The starting design is an 82-residue helical minibinder that lays its third and fourth helices against the C-terminal region of its target, a helix-turn-helix transcriptional regulator from Clostridiaceae.

Target: MNVHEKIKEIRSKKGLSTYQLAELTGISQSTISKLENEKRKVDIETLQKIADALEISIEEFFKEDTDNKKTLDDISKVAKENKIEILAAHFEGENFTQDDLEDIEEFIKFVVSRKKK

Starting binder: SPPLSEEDRRLVEEIFNLQIEAGKTGKVREASRRIAELISKLKDPDFRGMAAIMLRILRRGRLRLAEILAREAKSFSREMNQ

Folding the sequences together gives this model.
Amino acid sequence: MNVHEKIKEIRSKKGLSTYQLAELTGISQSTISKLENEKRKVDIETLQKIADALEISIEEFFKEDTDNKKTLDDISKVAKENKIEILAAHFEGENFTQDDLEDIEEFIKFVVSRKKK
Amino acid sequence: SPPLSEEDRRLVEEIFNLQIEAGKTGKVREASRRIAELISKLKDPDFRGMAAIMLRILRRGRLRLAEILAREAKSFSREMNQ
């Protein structure tokens, strides 16, 4: 996700319209729209104004969004917390899809469920 | 946790052995039909859930993952029978 898409994403999460952001930043709504749709280059001064209006650090525009993405580390933590020691060693070096990681997580839940009975 | 019934213990061993073999050989279609039949007879809900997930993985063609999980499930099953 590039910086332009990040502007739109974060504005939307804050519940602001492009008109409201324009009012807060002093930047025209037309310019805000063009920035969000990559029709206009964005410089650091403009990003700082937008960050200030959104009440975030400018660094938020450059972070990767991994909140909905499962990782092998997430799954390994769940396994370790439930004393399932075997799985991590067997997965070393494997390239797993998100479907794979979801299936592994569900499998662990059944193992944990059976252990607790 | 309670041990598996004798019938469920046999079903689990056969299911996971079939899944390991299918993962190694790639003979998925033949094994999937038999595995699905055996799962329908399995009464323990957690092992039934594990087996169903692994069958889904096998049918998706994720052979290495299917083999890894089947070996883990088999090991866990044997722990429950001790």
């Amino acid at each position: 996700m590039n910086v332009h898409e990040k502007i739109k994403e974060i504005r939307s999460k804050k519940g602001l319209s492009t008109y409201q952001l324009a009012e807060l930043t002093g930047i025209s709504q037309s310019t805000i729209s063009k920035l969000e749709n990559e029709k206009r280059k964005v410089d650091i001064e403009t990003l700082q104004k937008i960050a200030d209006a959104l009440e975030i650090s400018i660094e938020e525009f450059f972070k990767e969004d991994t909140d909905n993405k499962k990782t092998l580390d997430d799954i390994s933590k769940v396994a370790k917390e439930n004393k399932i020691e075997i799985l991590a060693a067997h997965f070393e070096g494997e390239n797993f899809t998100q479907d794979d990681l979801e299936d592994i997580e569900e499998f662990i839940k059944f193992v944990v469920s059976r252990k607790k009975k | 946790s309670p041990p598996l019934s004798e019938e469920d213990r046999r079903l689990v061993e056969e299911i996971f052995n079939l899944q390991i073999e299918a993962g190694k050989t790639g003979k998925v279609r033949e094994a999937s039909r038999r595995i699905a039949e055996l799962i329908s007879k399995l009464k323990d809900p957690d092992f039934r859930g594990m087996a169903a997930i692994m069958l889904r993985i096998l049918r998706r063609g994720r052979l290495r993952l299917a083999e890894i999980l089947a070996r883990e499930a088999k090991s866990f099953s044997r722990e429950m029978n001790q």

Binder Met50, Ile53 and Leu69 gather around target Phe107. On one side, binder arginines meet target Asp100, Asp103 and Glu106; on the other, binder Asp44 and Asp46 meet target Arg114 and Lys117. Throughout, residues numbered up to 82 are the binder's, and higher ones are the target's.

All structures and effects on binding described here are computed predictions, not measurements. Each variant is compared with the template, the best design so far, and its swaps carry forward only if it improves on that template.

## Variant 1

Problem: Phe47 touches Arg114, and Phe76 touches Val111, Arg114 and Lys115. Does swapping Phe47 to Lys and Phe76 to Tyr do anything to binding at all?

Solution: Yes, it greatly weakens predicted binding. Tyr76 trades Arg114 for Ile84, while Lys47 puts a positive charge beside Arg114, probably repelling it.

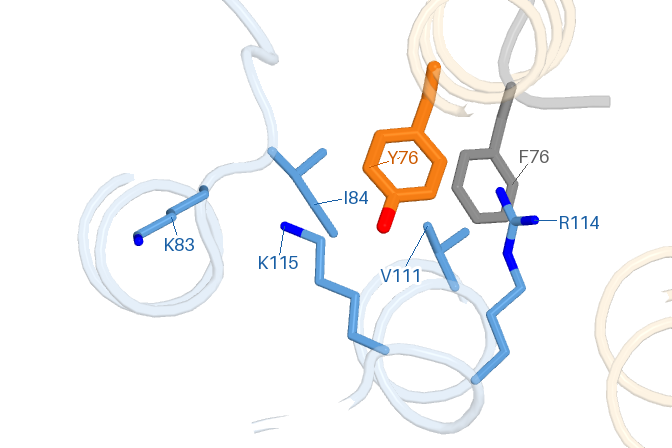
Phe76 to Tyr (old side chain gray, new orange) near target Ile84, Val111, Arg114 and Lys115 (blue). These views use one predicted model apiece and draw its polar contacts as dashes; a bond that most other predictions lack is treated as absent in the text.

## Variant 2

Problem: Leu65 touches Asp100 and Ile104; Glu72 touches Ile86, Leu87 and Phe107 and hydrogen-bonds to His90. What would you expect from Leu65 to Ile with Glu72 to Gly?

Solution: Probably no change in binding. Ile65 keeps its neighbours and adds Phe96, while Gly72 only grazes Ile86. The glutamate may be dispensable.

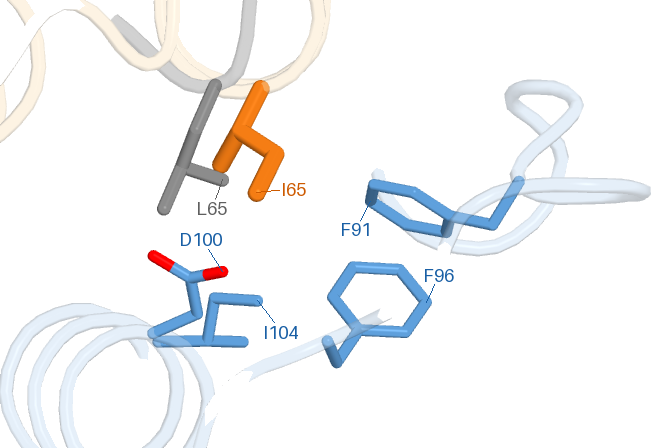
Leu65 to Ile near target Phe96, Asp100 and Ile104.

## Variant 3

Problem: Asp46 hydrogen-bonds to Ser113 and pairs with Lys117; Leu65 touches Asp100 and Ile104. Does Asp46 to Glu with Leu65 to Pro weaken binding?

Solution: No, predicted binding looks unaffected. Glu46 preserves both polar links. Pro65 meets Phe96 and Asp100, and is perhaps tolerated because it sits near the start of helix 4.

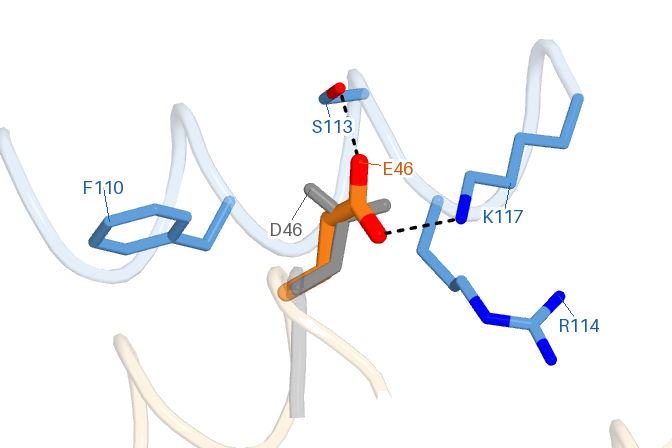
Asp46 to Glu near target Ser113, Arg114 and Lys117.

## Variant 4

Problem: Loop residue Leu4 grazes Arg114, and Asp46 pairs with Lys117. Does Leu4 to Val with Asp46 to Asn weaken the interaction?

Solution: Yes, it weakens the modelled interaction. Val4 stays peripheral. Asn46 still hydrogen-bonds to Ser113 but loses the salt bridge, suggesting that the charge matters.

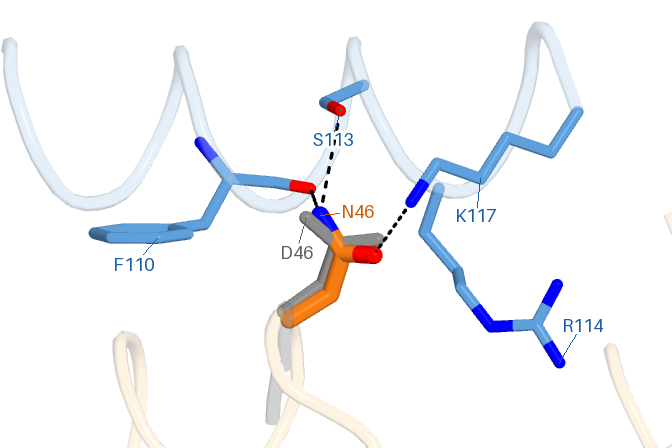
Asp46 to Asn near target Phe110, Ser113 and Lys117.

## Variant 5

Problem: Ile53 lies against Asp103, Glu106, Phe107 and Phe110; Glu72 hydrogen-bonds to His90. Would you say Ile53 to Phe with Glu72 to Met pushes affinity up or down?

Solution: Neither direction, the prediction suggests. Phe53 keeps the same neighbours. Met72 rests against Leu87, His90, Phe91 and Phe107, where nonpolar contact may offset the lost hydrogen bond.

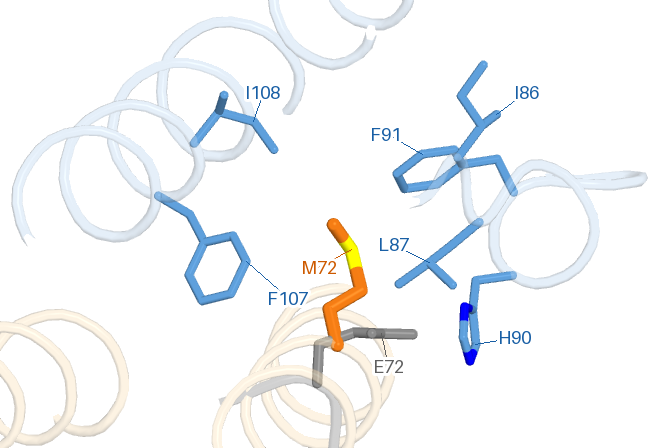
Glu72 to Met near target Leu87, His90, Phe91 and Phe107.

## Variant 6

Problem: Asp46 engages Ser113, Arg114 and Lys117; Leu65 touches Asp100 and Ile104. Does Asp46 to Asn with Leu65 to Ala affect binding at all?

Solution: Yes, it weakens predicted binding. Asn46 touches only Phe110, and Ala65 shifts to Phe91 and Phe96. The missing charge is again suspect, though the smaller alanine may contribute.

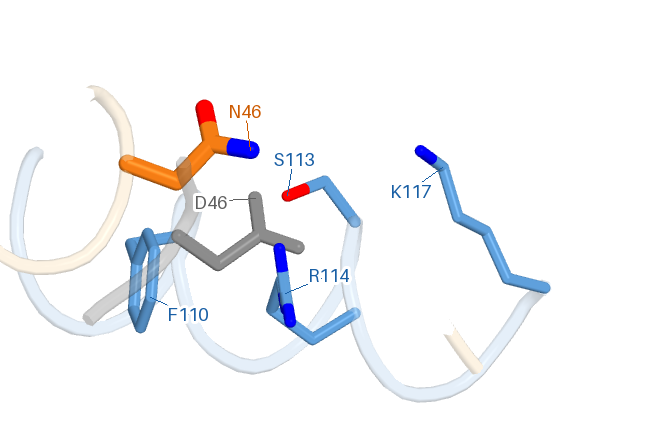
Asp46 to Asn near target Phe110, Arg114 and Lys117.

## Variant 7

Problem: Arg60 forms salt bridges with Asp100 and Asp103; Glu72 contacts Ile86, Leu87, His90 and Phe107. What would you expect from Arg60 to Trp with Glu72 to Pro?

Solution: Probably much weaker binding. No reliable bound arrangement is predicted, so the new contacts are unknown. Tryptophan cannot supply those salt bridges, and a mid-helix proline may distort helix 4.

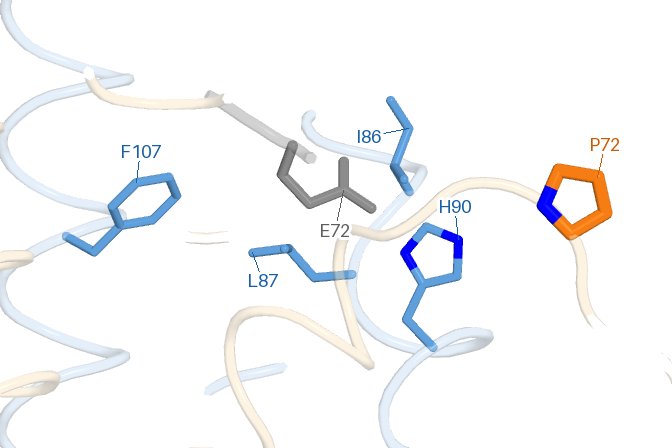
Glu72 to Pro, laid onto the template's pose, near target Ile86, Leu87, His90 and Phe107.

## Variant 8

Problem: Asp46 links to Ser113 and Lys117; Phe76 touches Val111, Arg114 and Lys115. Does Asp46 to Glu with Phe76 to Tyr weaken binding?

Solution: No, computed binding holds steady. Glu46 keeps both links, and Tyr76 retains Arg114 and Lys115. This tolerance points to Lys47 as the likelier culprit in variant 1.

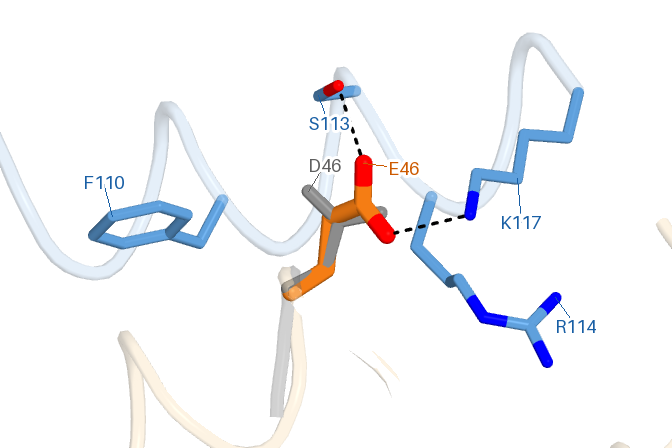
Asp46 to Glu near target Phe110, Ser113 and Lys117.

## Variant 9

Problem: Ser1 shares a backbone hydrogen bond with Lys117, and Ala73 touches Phe107. Does Ser1 to Lys with Ala73 to Ser weaken the interaction?

Solution: Yes, the predicted interaction weakens, although Lys1 gains contacts along Arg114 to Lys117. Its charge may suit that basic stretch poorly, or polar Ser73 may be a worse neighbour for Phe107.

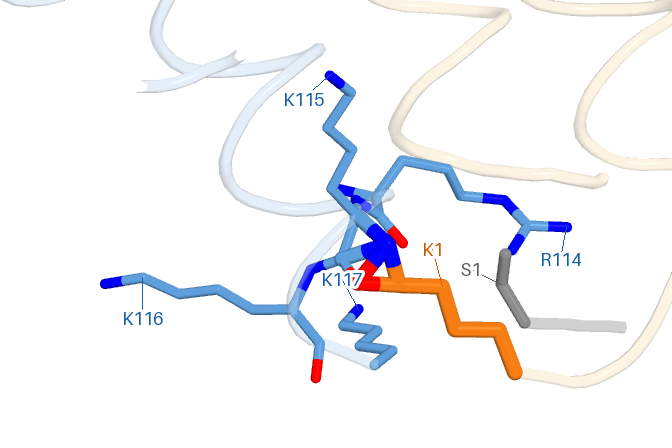
Ser1 to Lys near target Arg114, Lys115, Lys116 and Lys117.

## Variant 10

Problem: Ala36, in helix 2, has no lasting target contact; Ile53 touches Asp103, Glu106, Phe107 and Phe110. Does Ala36 to Glu with Ile53 to Ser push affinity up or down?

Solution: Down, by prediction. Glu36 stays off the interface, and Ser53 reaches only Asp103. Lost nonpolar contact with the two phenylalanines is the likely cost.

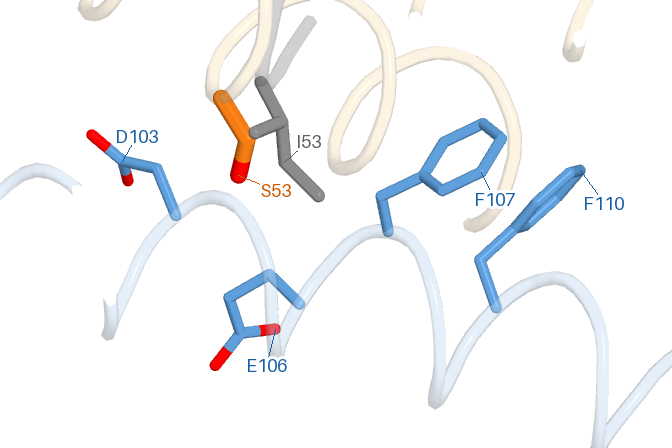
Ile53 to Ser near target Asp103, Phe107 and Phe110.

## Variant 11

Problem: In helix 3, Phe47 touches Arg114, and Arg56 pairs with Asp103 and Glu106. Does Phe47 to Ile with Arg56 to Phe do anything to binding?

Solution: Yes, predicted binding weakens sharply, and the binder cannot be placed with confidence. Removing a positive charge from the acidic patch is a plausible cause, though Ile47 may share the blame.

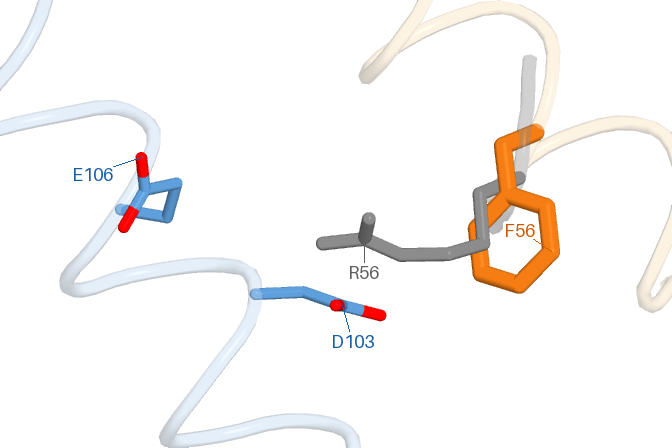
Arg56 to Phe with target Asp103 and Glu106.

## Variant 12

Problem: Ser1 contacts Lys117; loop residue Arg62 pairs with Asp100 and hydrogen-bonds to the Asn95 backbone. What would you expect from Ser1 to Ala with Arg62 to Leu?

Solution: Weaker binding is expected. Ala1 preserves the Lys117 contacts, whereas Leu62 merely leans on Asp100, probably leaving that acid short of a polar partner.

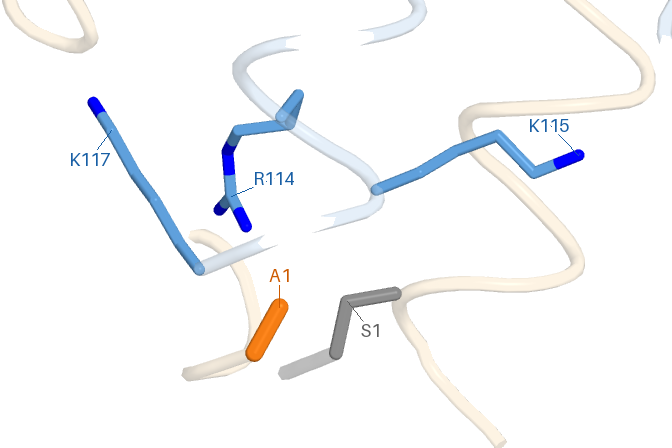
Ser1 to Ala near target Arg114, Lys115 and Lys117.

## Variant 13

Problem: Glu72 contacts Ile86, Leu87, His90 and Phe107, and Ala73 also touches Phe107. Does Glu72 to Ala with Ala73 to Val weaken binding?

Solution: Yes, it is predicted to. Both new residues touch only Phe107, and Asp46 loses Ser113. Since glycine at 72 is tolerated in variant 2, the bulkier Val73 seems the likelier cause.

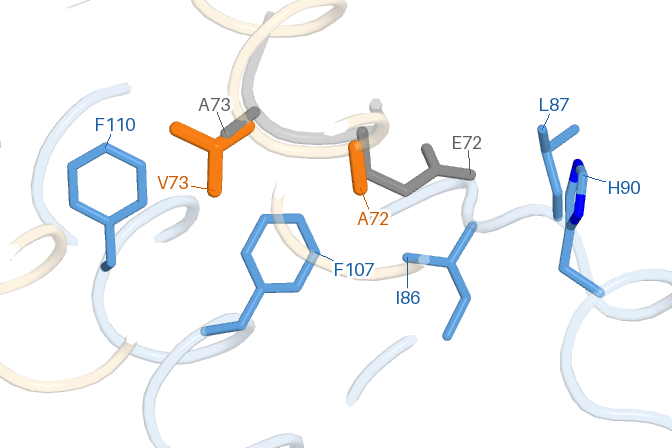
Glu72 to Ala and Ala73 to Val near target Leu87, His90 and Phe107.

## Variant 14

Problem: Ser1 hydrogen-bonds to Lys117, and loop residue Asp44 pairs with Arg114. Does Ser1 to Asp with Asp44 to Ile weaken the interaction?

Solution: Yes, the modelled interaction weakens. Ile44 hardly reaches Arg114, and both Asp1 and Pro2 lack the template's backbone hydrogen bonds. The hold on the target's basic end probably loosens.

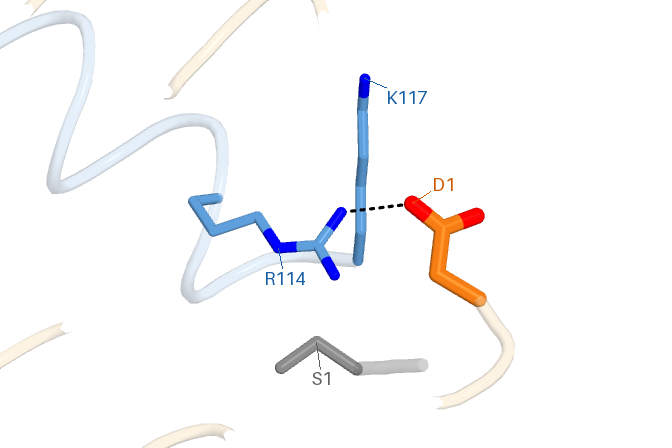
Ser1 to Asp, with the template laid onto the new pose, near target Arg114 and Lys117.

## Variant 15

Problem: The Pro2 backbone hydrogen-bonds to Arg114; Arg71, in helix 4, has no lasting target contact. Would you say Pro2 to Met with Arg71 to Leu pushes affinity up or down?

Solution: Up, by prediction, and this becomes the template. Met2 keeps Arg114 and adds a backbone hydrogen bond with Lys117, perhaps using the amide hydrogen that proline lacks. Leu71 brushes nonpolar Ile86. Either swap could be responsible.

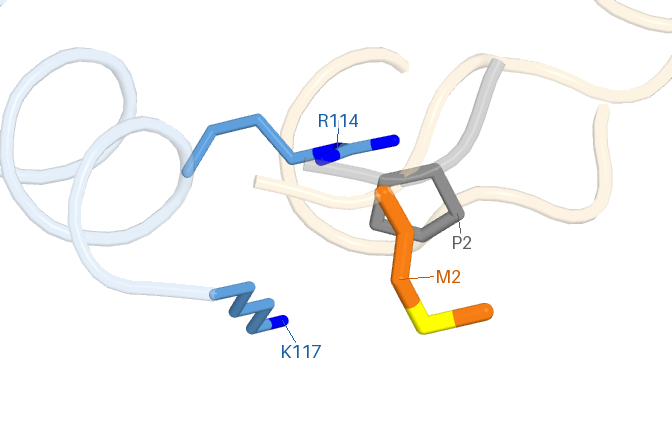
Pro2 to Met near target Arg114 and Lys117.

## Variant 16

Problem: Ala52, in helix 3, lies off the interface, while Arg62 engages Asn95 and Asp100. What would you expect from Ala52 to Glu with Arg62 to Ser?

Solution: Essentially no change in predicted binding. Glu52 finds no partner, and Ser62 hydrogen-bonds to Asp100. Set beside Leu62 in variant 12, this suggests that a polar group suffices here.

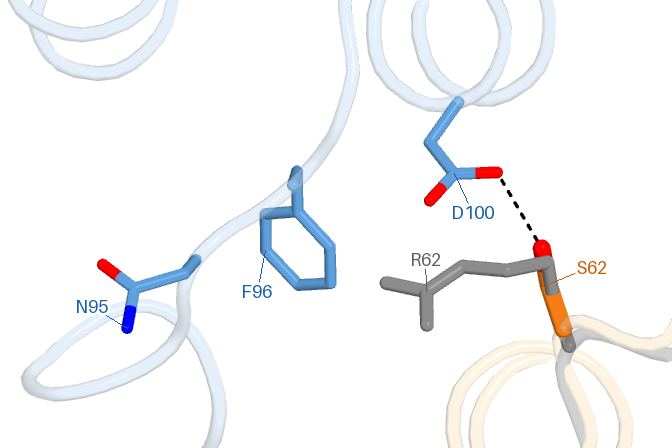
Arg62 to Ser near target Asn95, Phe96 and Asp100.

## Variant 17

Problem: Gln19, in helix 1, lies off the interface; Pro45, at the start of helix 3, grazes Phe110 and Lys117. Does Gln19 to Ala with Pro45 to Glu weaken binding?

Solution: No, it strengthens predicted binding, and both swaps join the template. Neither residue gains a contact, so the contacts leave this unexplained. Longer-range attraction between Glu45 and the target's basic end is one possibility.

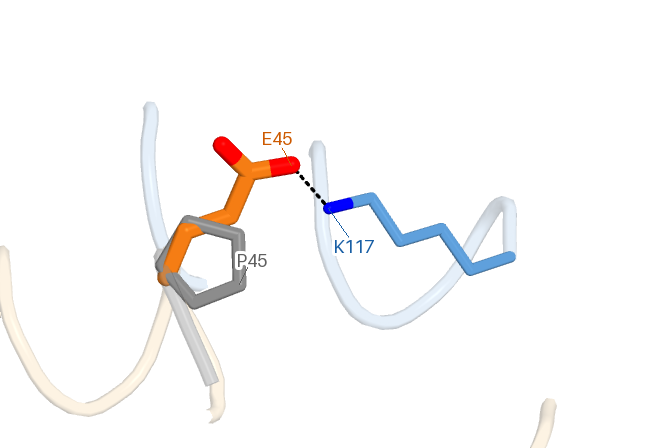
Pro45 to Glu near target Lys117.

## Variant 18

Problem: Ile53 touches Asp103, Glu106, Phe107 and Phe110; Phe76 touches Val111, Arg114 and Lys115. Does Ile53 to Val with Phe76 to Leu weaken the interaction?

Solution: No, the computed interaction is essentially unaffected. Val53 loses Phe107 but keeps the rest, and Leu76 keeps the same neighbours. Nonpolar character seems to matter more than exact size.

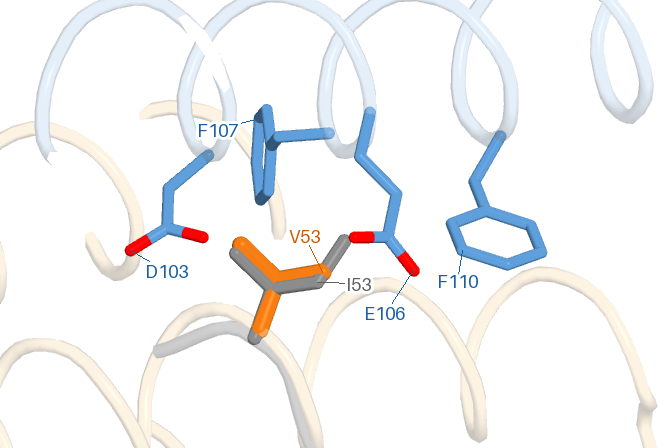
Ile53 to Val near target Asp103, Glu106, Phe107 and Phe110.

## What the target wants

The best design is variant 17, which carries Pro2 to Met, Gln19 to Ala, Pro45 to Glu and Arg71 to Leu. It is predicted to bind far better than the start, with a confidently modelled interface.

Final binder: SMPLSEEDRRLVEEIFNLAIEAGKTGKVREASRRIAELISKLKDEDFRGMAAIMLRILRRGRLRLAEILALEAKSFSREMNQ

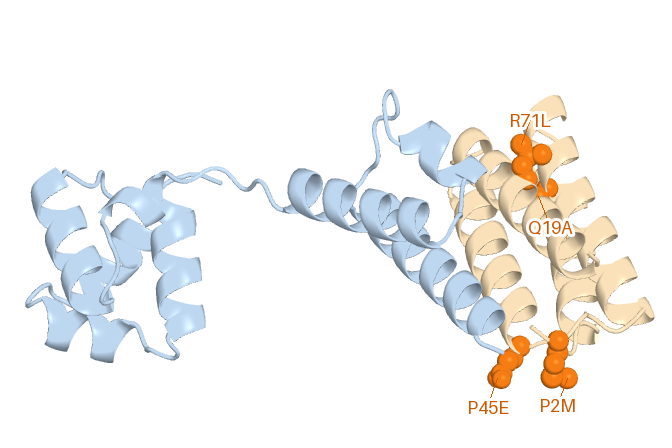
The final complex, with the target pale blue, the binder pale orange and side chains that differ from the start as orange spheres.

The predictions favor a nonpolar centre flanked by complementary charges, although paired swaps make each position's role an inference. Binder Met50, Ile53, Leu69 and Phe76 cover target Phe107, Phe110 and Val111. Positions 53 and 76 accept several largely nonpolar side chains, while 73 seems best left as alanine.

Facing the target's acidic patch, the predictions favor Arg56, Arg60 and a hydrogen-bonding residue at 62. Facing its basic end, they favor Asp44, an acid at 46, possibly another at 45, and an N-terminal backbone that bonds to Arg114 and Lys117. Positions 65 and 72 are comparatively forgiving.

They disfavor lysine near the basic end, serine at 53, proline midway along helix 4, and nonpolar replacements for the residues that form salt bridges.